Student: How can a binder cover greasy helical side chains while satisfying the charged ones around them? That is the problem posed by this site on precorrin-2 dehydrogenase from Candidatus Hakubella thermalkaliphila.

The target is: MAQRKVEGLVEGQASVTVISPSITRVLDALGAQGLIRIIRREYRQGDLEGAFLVISATDDEEINQAVFAEASEKGILVNVVDQPELCNFIVPSVVRRGDLVISTSTSGKCPALAKRVRKQIEKQYGLEYQEYLLLLSQAREKIKARYKTEQERGKALARVLAGIERRSDYLWEGIAASFCKSI

The starting nanobody is: QVQLQESGGGLVQAGGSLRLSCAASGRDVIIIVMGWFRQAPGKEREFVTAISLSGAITNYADSVKGRFTISRDNAKNTAYLQMNSLKPEDTAVYYCAGLAVSYDDFDNPPTYWGQGTQVTVSS

In silico complex, binder last:
């Protein structure tokens, strides 16, 4: 589970250090690429010095408690995975479709609801939204070049949005089968 | 009006590599899918590969999977086909194709074709 957290932090351009006696193949590859720093040992008191934020994702309760205690003492943001009482901040559930990011949170009240809502959002906002967003970005630039007023630009953008919604199968059929059928 | 221009074709020994390029030019259109087809002498044109606008969605004909890689650079409006481990049966004219939309006409998006570039793989 630490791997998913590290990947999210790297996407946010954080400076990431992983401290663990065992490292997944994906994390090892990230270290080899210079994207994260790896320290191959168990956590020790003082390891949090200089950190802004720490995530403890171990199954060792003594280590998790020690991480929480050091973070609390030093005023560092801490999240112990699956132990809300050992957290001083909440990591929202995230759906990512390229540059489109949708996050959900119940503010810790019901993580199961946040998870269910996230899954519904993933189903409703599929991979086509990565294509839609890039198409809209490019169309918006062309609209800005063509029209002088914000009212005209707004009307033009609304037509593009409606066209994409009406023709959403273009992006999913834009792969080989669509080419074959269109030709 | 959209124009597609292929480049990078030529003669190569079996097992070798080539990289094809397809540069798209034209105003007021967005090429939402770019792809490659090929036609060998005496055969019908066949699908090779295609790539979506974001690059996240690709499709490959079974005959080229693992050997060919499509990519695109939207800043240059150009698609690339990296062809590795070439075989004599890859010999064909390679055509670039693009499915284009204009921001004010989504109903009948035309497909545009390049002129083709010859790829010859000798044994």
């Amino acid at each position: 589970m630490a791997q998913r957290k590290v990947e999210g932090l790297v996407e946010g351009q954080a400076s990431v250090t992983v401290i663990s006696p065992s490292i997944t193949r994906v994390l090892d590859a990230l270290g080899a690429q210079g994207l994260i720093r790896i320290i191959r040992r168990e956590y020790r008191q003082g390891d949090l010095e200089g950190a802004f934020l720490v995530i403890s994702a171990t199954d060792d309760e003594e280590i998790n408690q020690a991480v929480f205690a050091e973070a609390s003492e030093k005023g560092i943001l801490v999240n112990v995975v699956d132990q809300p009482e050992l957290c001083n901040f909440i990591v929202p559930s995230v759906v990512r479709r390229g540059d489109l990011v949708i996050s959900t949170s119940t503010s810790g009240k019901c993580p199961a609801l946040a998870k269910r809502v996230r899954k519904q959002i993933e189903k409703q906002y599929g991979l086509e939204y990565q294509e839609y967003l890039l198409l809209l970005s490019q169309a918006r630039e062309k609209i800005k070049a063509r029209y002088k007023t914000e009212q005209e630009r707004g009307k033009a953008l609304a037509r593009v949005l409606a066209g994409i919604e009406r023709r959403s199968d273009y992006l999913w059929e834009g792969i080989a089968a669509s080419f074959c059928k269109s030709i | 009006q959209v124009q597609l221009q292929e480049s990078g074709g030529g003669l190569v020994q079996a097992g070798g590599s080539l990289r094809l390029s397809c540069a798209a030019s034209g105003r007021d259109v967005i090429i939402i899918v770019m792809g490659w087809f090929r036609q060998a002498p005496g055969k019908e044109r066949e699908f090779v590969t295609a790539i979506s606008l974001s690059g996240a969605i690709t499709n490959y004909a079974d005959s080229v999977k693992g050997r060919f890689t499509i990519s695109r650079d939207n800043a240059k409006n150009t698609a690339y086909l990296q062809m590795n481990s070439l075989k004599p049966e890859d010999t064909a004219v390679y055509y670039c194709a693009g499915l284009a939309v204009s921001y004010d006409d989504f109903d009948n998006p035309p497909t545009y074709w390049g002129q083709g570039t010859q790829v010859t793989v000798s044994s």

Tutor: No experiments stand behind these structures or outcomes; both are computed predictions. Numbering is sequential along each chain, not an antibody scheme. Residues we name up to 123 are the binder's, and higher ones the target's. Each mutant is compared with its parent, the best design so far.

Student: In CDR2, L53 packs against target L134, L135 and Q138, its backbone hydrogen-bonding to E131, while A56 grazes Q130 and E131. Do L to W at position 53 and A to H at 56 reduce affinity?

Tutor: Yes, predicted affinity falls sharply. No reliable placement emerges, so crowding by the larger rings is only a guess.

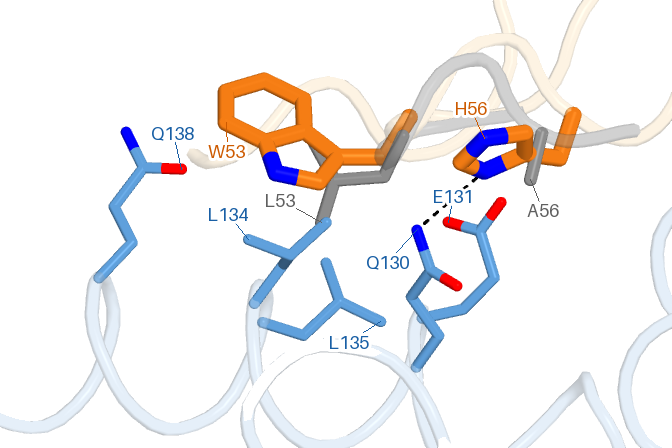
L to W at 53 and A to H at 56 (old side chains gray, new orange), with target E131, L134 and L135 (blue). Here and below, any dashes link polar atoms that lie close in one sampled model; a bond that most other predictions lack is treated as absent in the text.

Student: S52 and S54 hydrogen-bond to target E131, and A97 brushes F179. Would S to M at position 52, S to F at 54 and A to G at 97 disrupt binding?

Tutor: Yes, modelled binding is severely disrupted, leaving no trustworthy complex. Removing both hydroxyls plausibly deprives the carboxylate of partners.

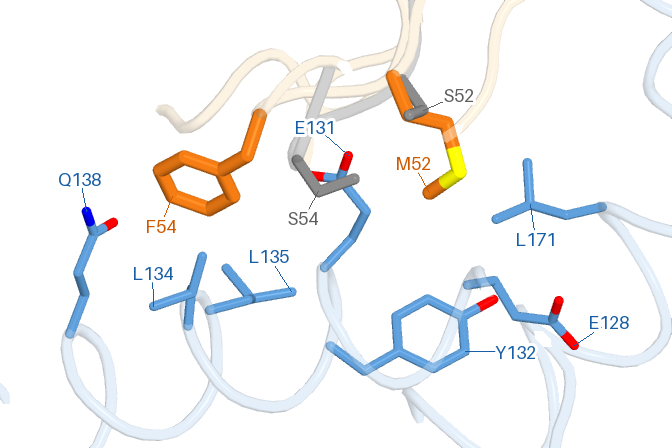
S to M at 52 and S to F at 54, near target E131 and L134.

Student: Take L to W at position 53, where leucine lies against target L134, L135 and Q138, with A to R at 56, beside Q130 and E131. Better or worse than the parent?

Tutor: Far worse in the prediction, again without a dependable structure. Tryptophan is the shared suspect, though it is never tried alone.

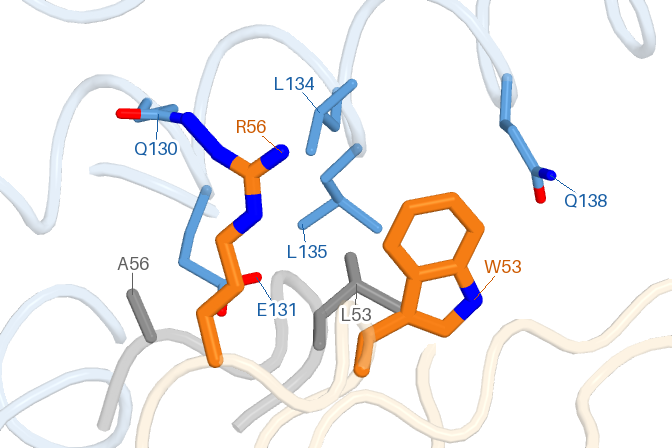
L to W at 53 and A to R at 56, near target E131 and L135.

Student: I57 rests on target W172 and I175, D107 salt-bridges R166 and bonds through its backbone to R167, and T111 skims S182 and I183. How do I to G at position 57, D to S at 107 and T to L at 111 alter the interaction?

Tutor: The predicted interaction is essentially unaltered, so the parent stays. G57 and S107 make only faint contact, but L111 reaches F179, perhaps compensating.

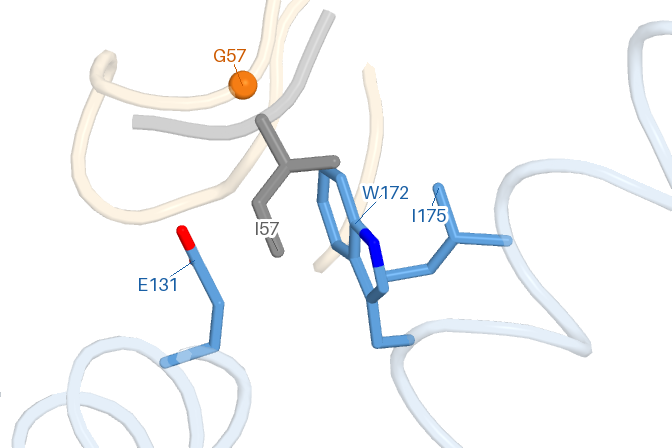
I to G at 57, near target W172 and I175.

Student: V33 contacts target G174 and F179, while F106 contacts L135, V160, G163 and I164. Do V to N at position 33 and F to V at 106 reduce affinity?

Tutor: No, they raise predicted affinity, and this becomes the parent. N33 lies against I175 and F179 and hydrogen-bonds to S178 and the L171 backbone. V106 keeps V160 and G163. Either the added contacts at 33 or an easier fit at 106 could be responsible.

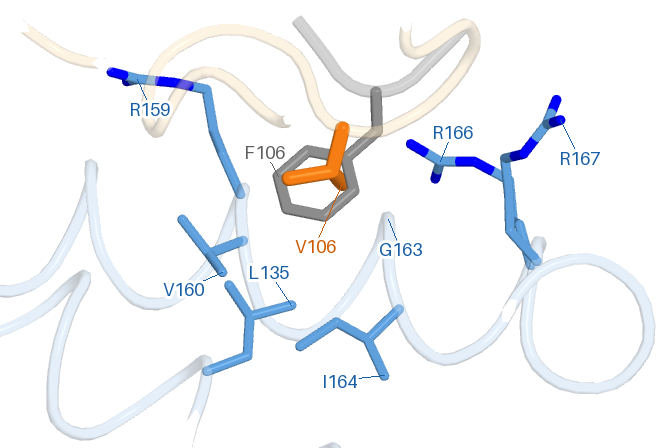
F to V at 106, near target V160, G163 and I164.

Student: S54 touches target Q130 and bonds to E131, and A97 now sits against F179. Would S to G at position 54 and A to F at 97 disrupt binding?

Tutor: Yes, predicted binding suffers badly, with no convincing arrangement. Glycine removes a hydroxyl partner for E131, and phenylalanine may collide with F179.

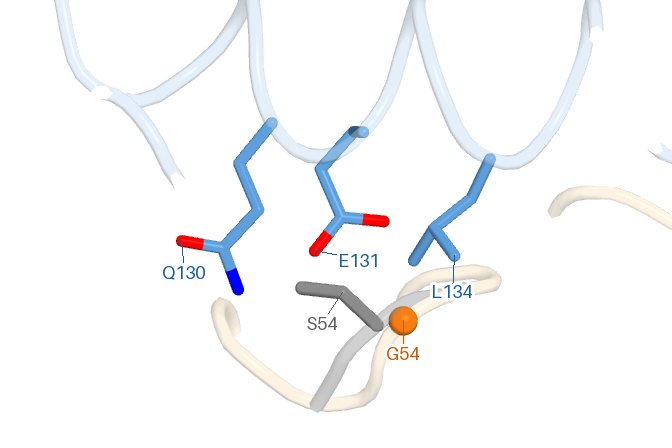
S to G at 54, near target Q130 and E131.

Student: Y103 lies along target K142, I143 and R146, hydrogen-bonding to the last, and N108 grazes K181. Would Y to A at position 103 with N to L at 108 bind better or worse?

Tutor: Neither; the prediction is about the same, and the parent stays. A103 keeps only K142, L108 brushes R167 and Y170, and N33 loses its hydrogen bonds. A new salt bridge from binder D104 to R146 may offset the losses.

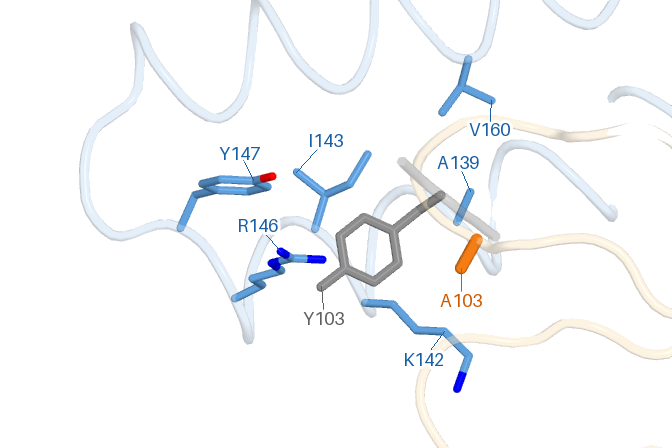
Y to A at 103, near target K142, I143 and R146.

Student: With S54 still on target Q130 and E131, and Y103 on K142, I143 and R146, how do S to T at position 54 and Y to I at 103 alter the interaction?

Tutor: The modelled interaction is enhanced, and both carry forward. T54 keeps the E131 bonds and adds packing against E131 and L134. I103 covers A139, K142 and I143, while D104 again pairs with R146. Removing tyrosine may make room for that pairing, with isoleucine preserving more packing than alanine.

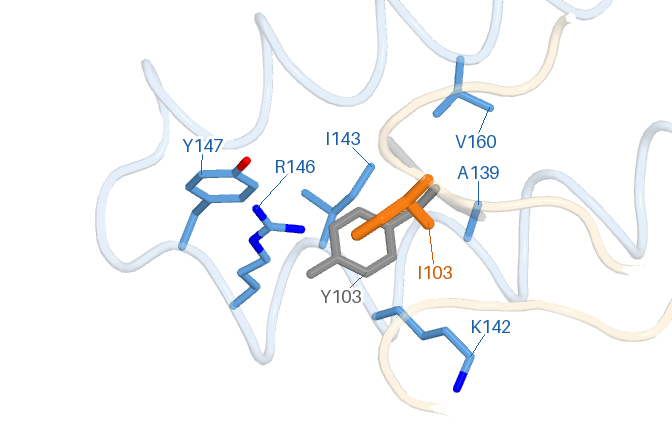
Y to I at 103, near target A139, K142 and R146.

Student: M34 hardly reaches target F179, and I57 leans on E131 and I175. Do M to F at position 34 and I to R at 57 reduce affinity?

Tutor: Yes, computed affinity drops steeply. The binder shifts, with R57 against D169 and W172 and F34 still marginal. I32 loses L135, and N33 loses I175 and S178, suggesting that accommodating arginine here unseats CDR1.

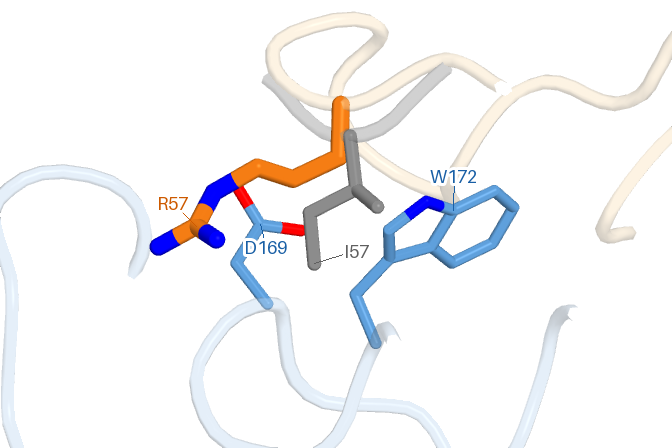
I to R at 57, near target D169 and W172, with the old binder overlaid on the new pose.

Student: I32 touches target L135, and M34 skims F179. Would I to V at position 32 and M to F at 34 disrupt binding?

Tutor: No, predicted binding looks undisturbed, and the parent stays. V32 reaches L135 and L171, while F34 scarcely meets F179. Both swaps preserve hydrophobic character, which probably explains the tolerance.

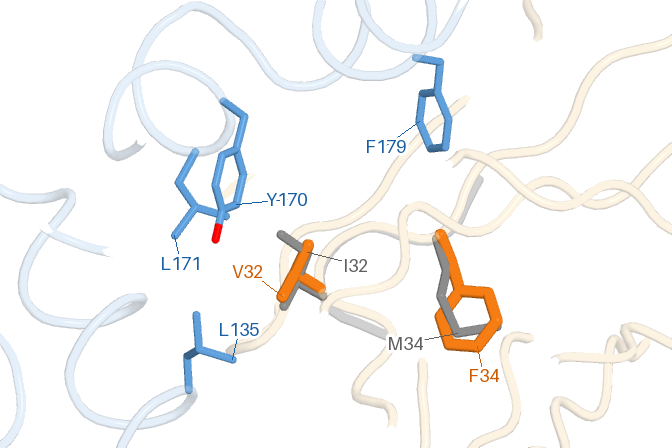
I to V at 32 and M to F at 34, near target L135, L171 and F179.

Student: Now combine I to V at position 32 and M to F at 34 with I to R at 57, replacing the isoleucine on target E131 and I175. Better or worse than the parent?

Tutor: Worse, by prediction. V32 and F34 sit as they just did, R57 rests on W172, and N33 loses its S178 bond. Only arginine distinguishes this from the previous mutant, so it appears costly in this setting.

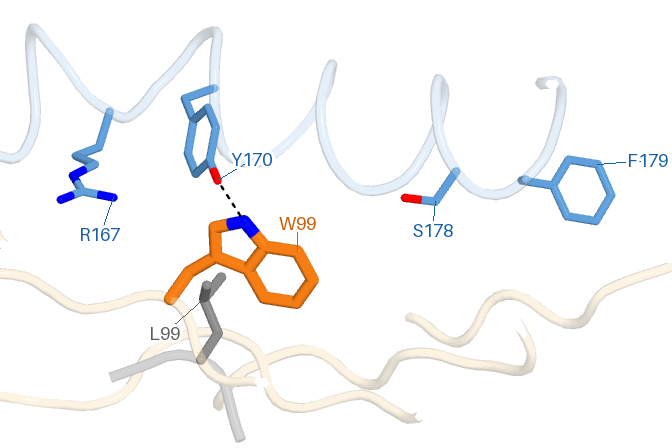
L to W at 99, near target Y170 and F179.

Hmm.

Student: Let me put those mutants in their proper order. The one with mutations at 32, 34 and 57 comes after another. L99 grazes target S178 and F179, and D104 salt-bridges R146. Would L to W at position 99 with D to S at 104 bind better or worse?

Tutor: Far worse, by prediction. W99 meets Y170, but S104 only brushes Y147 and R159, N33 loses S178, and A50 loses I175. Lost charge pairing, added bulk or both could explain it. Then comes the mutant at 32, 34 and 57, whose predicted interaction is diminished against the same parent, as described.

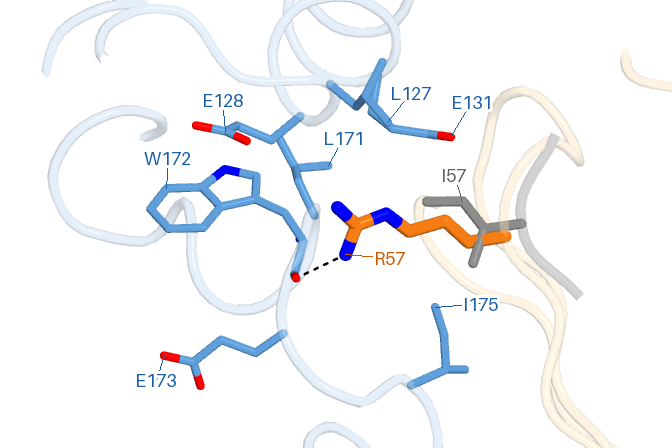
I to R at 57, near target E131, W172 and I175.

Student: N33 contacts target I175 and F179 and bonds to S178, while T54 bonds to E131 and touches Q130 and L134. Do N to I at position 33 and T to S at 54 reduce affinity?

Tutor: No, expected affinity is about unchanged, and the parent stays. I33 retains I175 and F179, and S54 hydrogen-bonds to Q130 and E131. The S178 bond seems dispensable when packing and the hydroxyl at 54 survive.

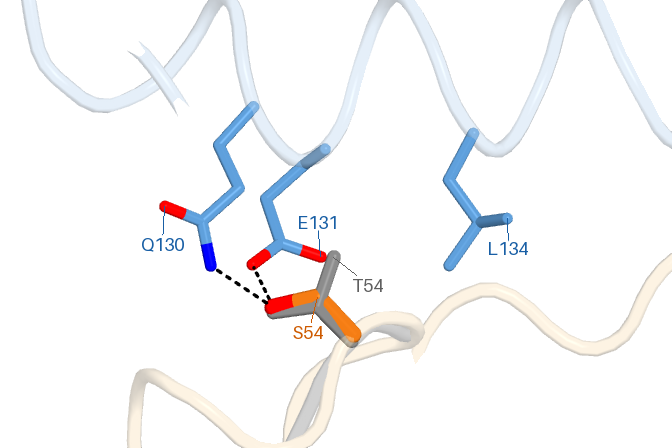
T to S at 54, near target Q130, E131 and L134.

Student: M34 and P110 lightly touch target F179 and S182 respectively, and I57 lies on E131 and I175. Would M to F at position 34, I to R at 57 and P to Y at 110 disrupt binding?

Tutor: No, they enhance predicted binding, making a new parent. R57 now lies against W172 and hydrogen-bonds to the backbone of L171, W172 and E173, a good use of arginine's donors. F34 and Y110 remain peripheral. Only the mutation at 110 separates this from the much poorer double mutant, yet its own contacts don't explain the reversal. Perhaps replacing proline lets CDR3, and the whole binder, settle differently.

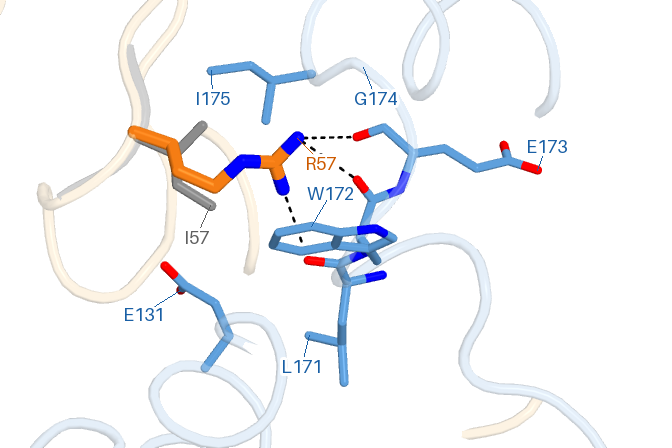
I to R at 57, near target L171, W172 and E173.

Student: G35 grazes target F179, A50 contacts I175, and T111 skims S178, F179 and S182. Would G to I at position 35, A to I at 50 and T to I at 111 bind better or worse?

Tutor: Worse than the parent, as modelled. I35 and I111 meet F179 and I50 meets W172, but I32 loses L135, and N33 loses I175 and S178. The extra bulk may lever CDR1 away.

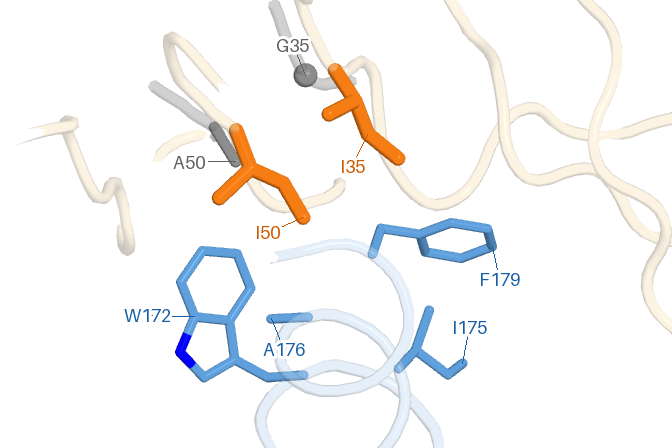
A to I at 50 and G to I at 35, near target W172, I175 and F179.

Student: S52 bonds to target E131, L99 rests on Y170 and F179, and T111 brushes S178, F179 and S182. How do S to M at position 52, L to F at 99 and T to A at 111 alter the interaction?

Tutor: The predicted interaction is greatly diminished. M52 presses against E131, L171 and I175, F99 adds S178, and A111 meets F179. However, the serine's hydrogen bond goes, as do those from R57 to L171 and E173. Added packing apparently cannot replace them.

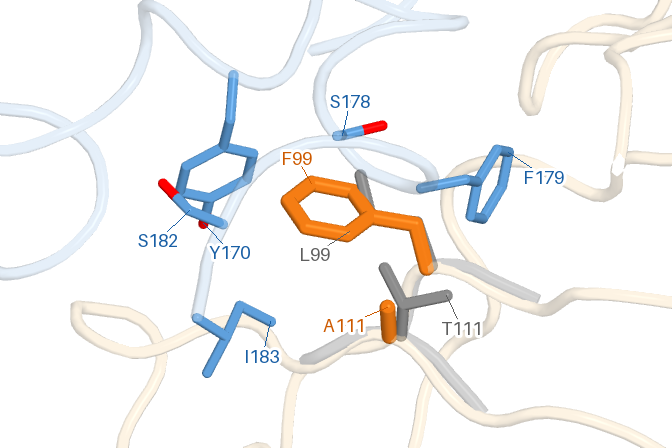
L to F at 99 and T to A at 111, near target Y170, S178 and F179.

Student: N33 still touches target I175 and F179 and bonds to S178, and T54 engages E131 and L134. Do N to P at position 33 and T to S at 54 reduce affinity?

Tutor: Yes, predicted affinity falls. P33 keeps the packing without the S178 bond, and S54 holds E131, but I32 loses L135 and L171. Since serine is tolerated alongside I33 in an earlier parent, proline distorting CDR1 is the likelier cause.

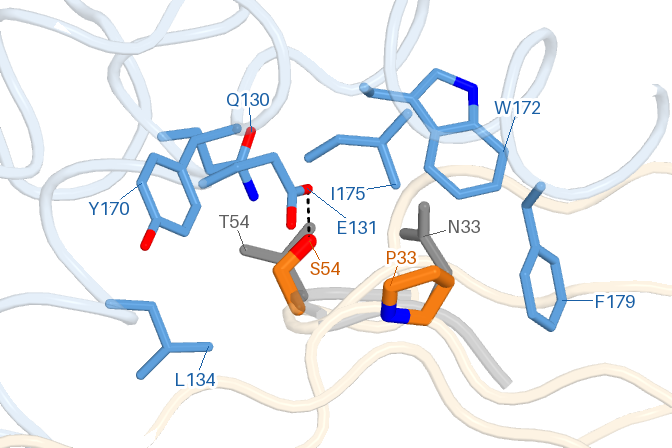
T to S at 54 and N to P at 33, near target E131, I175 and F179.

Student: I30 nestles among target L135, Q138, A139 and K142, and P109 lies against R167 and Y170. Would I to L at position 30 and P to T at 109 disrupt binding?

Tutor: Yes, computed binding is heavily disrupted. L30 keeps the same neighbors, while T109 only grazes R167. Binder V29 loses its backbone bond to K142, I32 loses L135, and R57 loses its L171 bond. Altered branching or the loss of proline's rigidity may unsettle the loops.

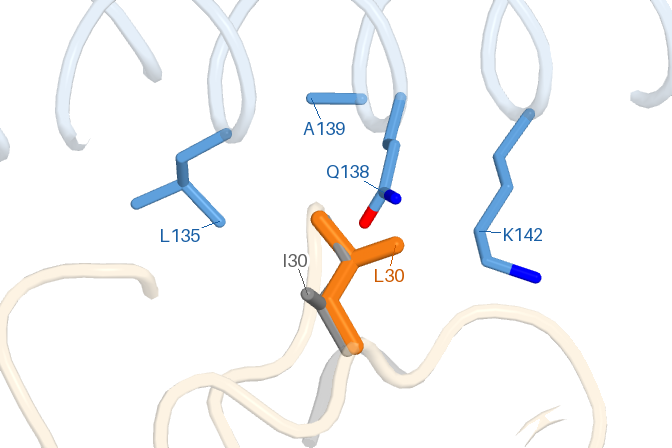
I to L at 30, near target L135, Q138, A139 and K142.

Student: Which design is best overall?

Tutor: The one carrying N33, F34, T54, R57, I103, V106 and Y110. It is predicted to bind far better than the start, with moderate confidence in the modelled interface.

Its sequence is: QVQLQESGGGLVQAGGSLRLSCAASGRDVIIINFGWFRQAPGKEREFVTAISLTGARTNYADSVKGRFTISRDNAKNTAYLQMNSLKPEDTAVYYCAGLAVSIDDVDNPYTYWGQGTQVTVSS

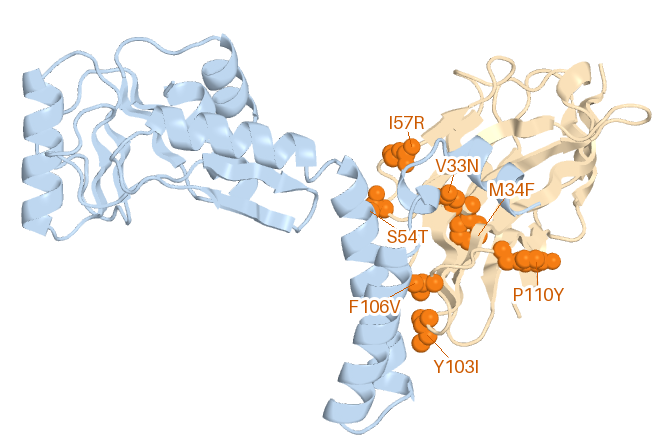
The final complex, with the target pale blue, the binder pale orange, and side chains that differ from the start as orange spheres.

Student: What does this target want from a binder?

Tutor: The predictions favor small hydroxyl side chains at binder positions 52 and 54 for target E131, with aliphatic residues at 30, 32 and 53 around L135. They favor isoleucine at 103 by A139 and K142, aspartate at 104 for R146, and valine at 106 against V160 and G163. Position 33 can cover I175 and F179 with asparagine or isoleucine. Arginine at 57 is favored only alongside Y110, where it reaches the target backbone around W172.

They disfavor extra bulk at 52 to 54, or at 35, 50, 97 and 99 facing I175 and F179, as well as introducing proline at 33 or changing I30 and P109 together. These warnings come from combined mutations, so the blame on any single position remains an inference.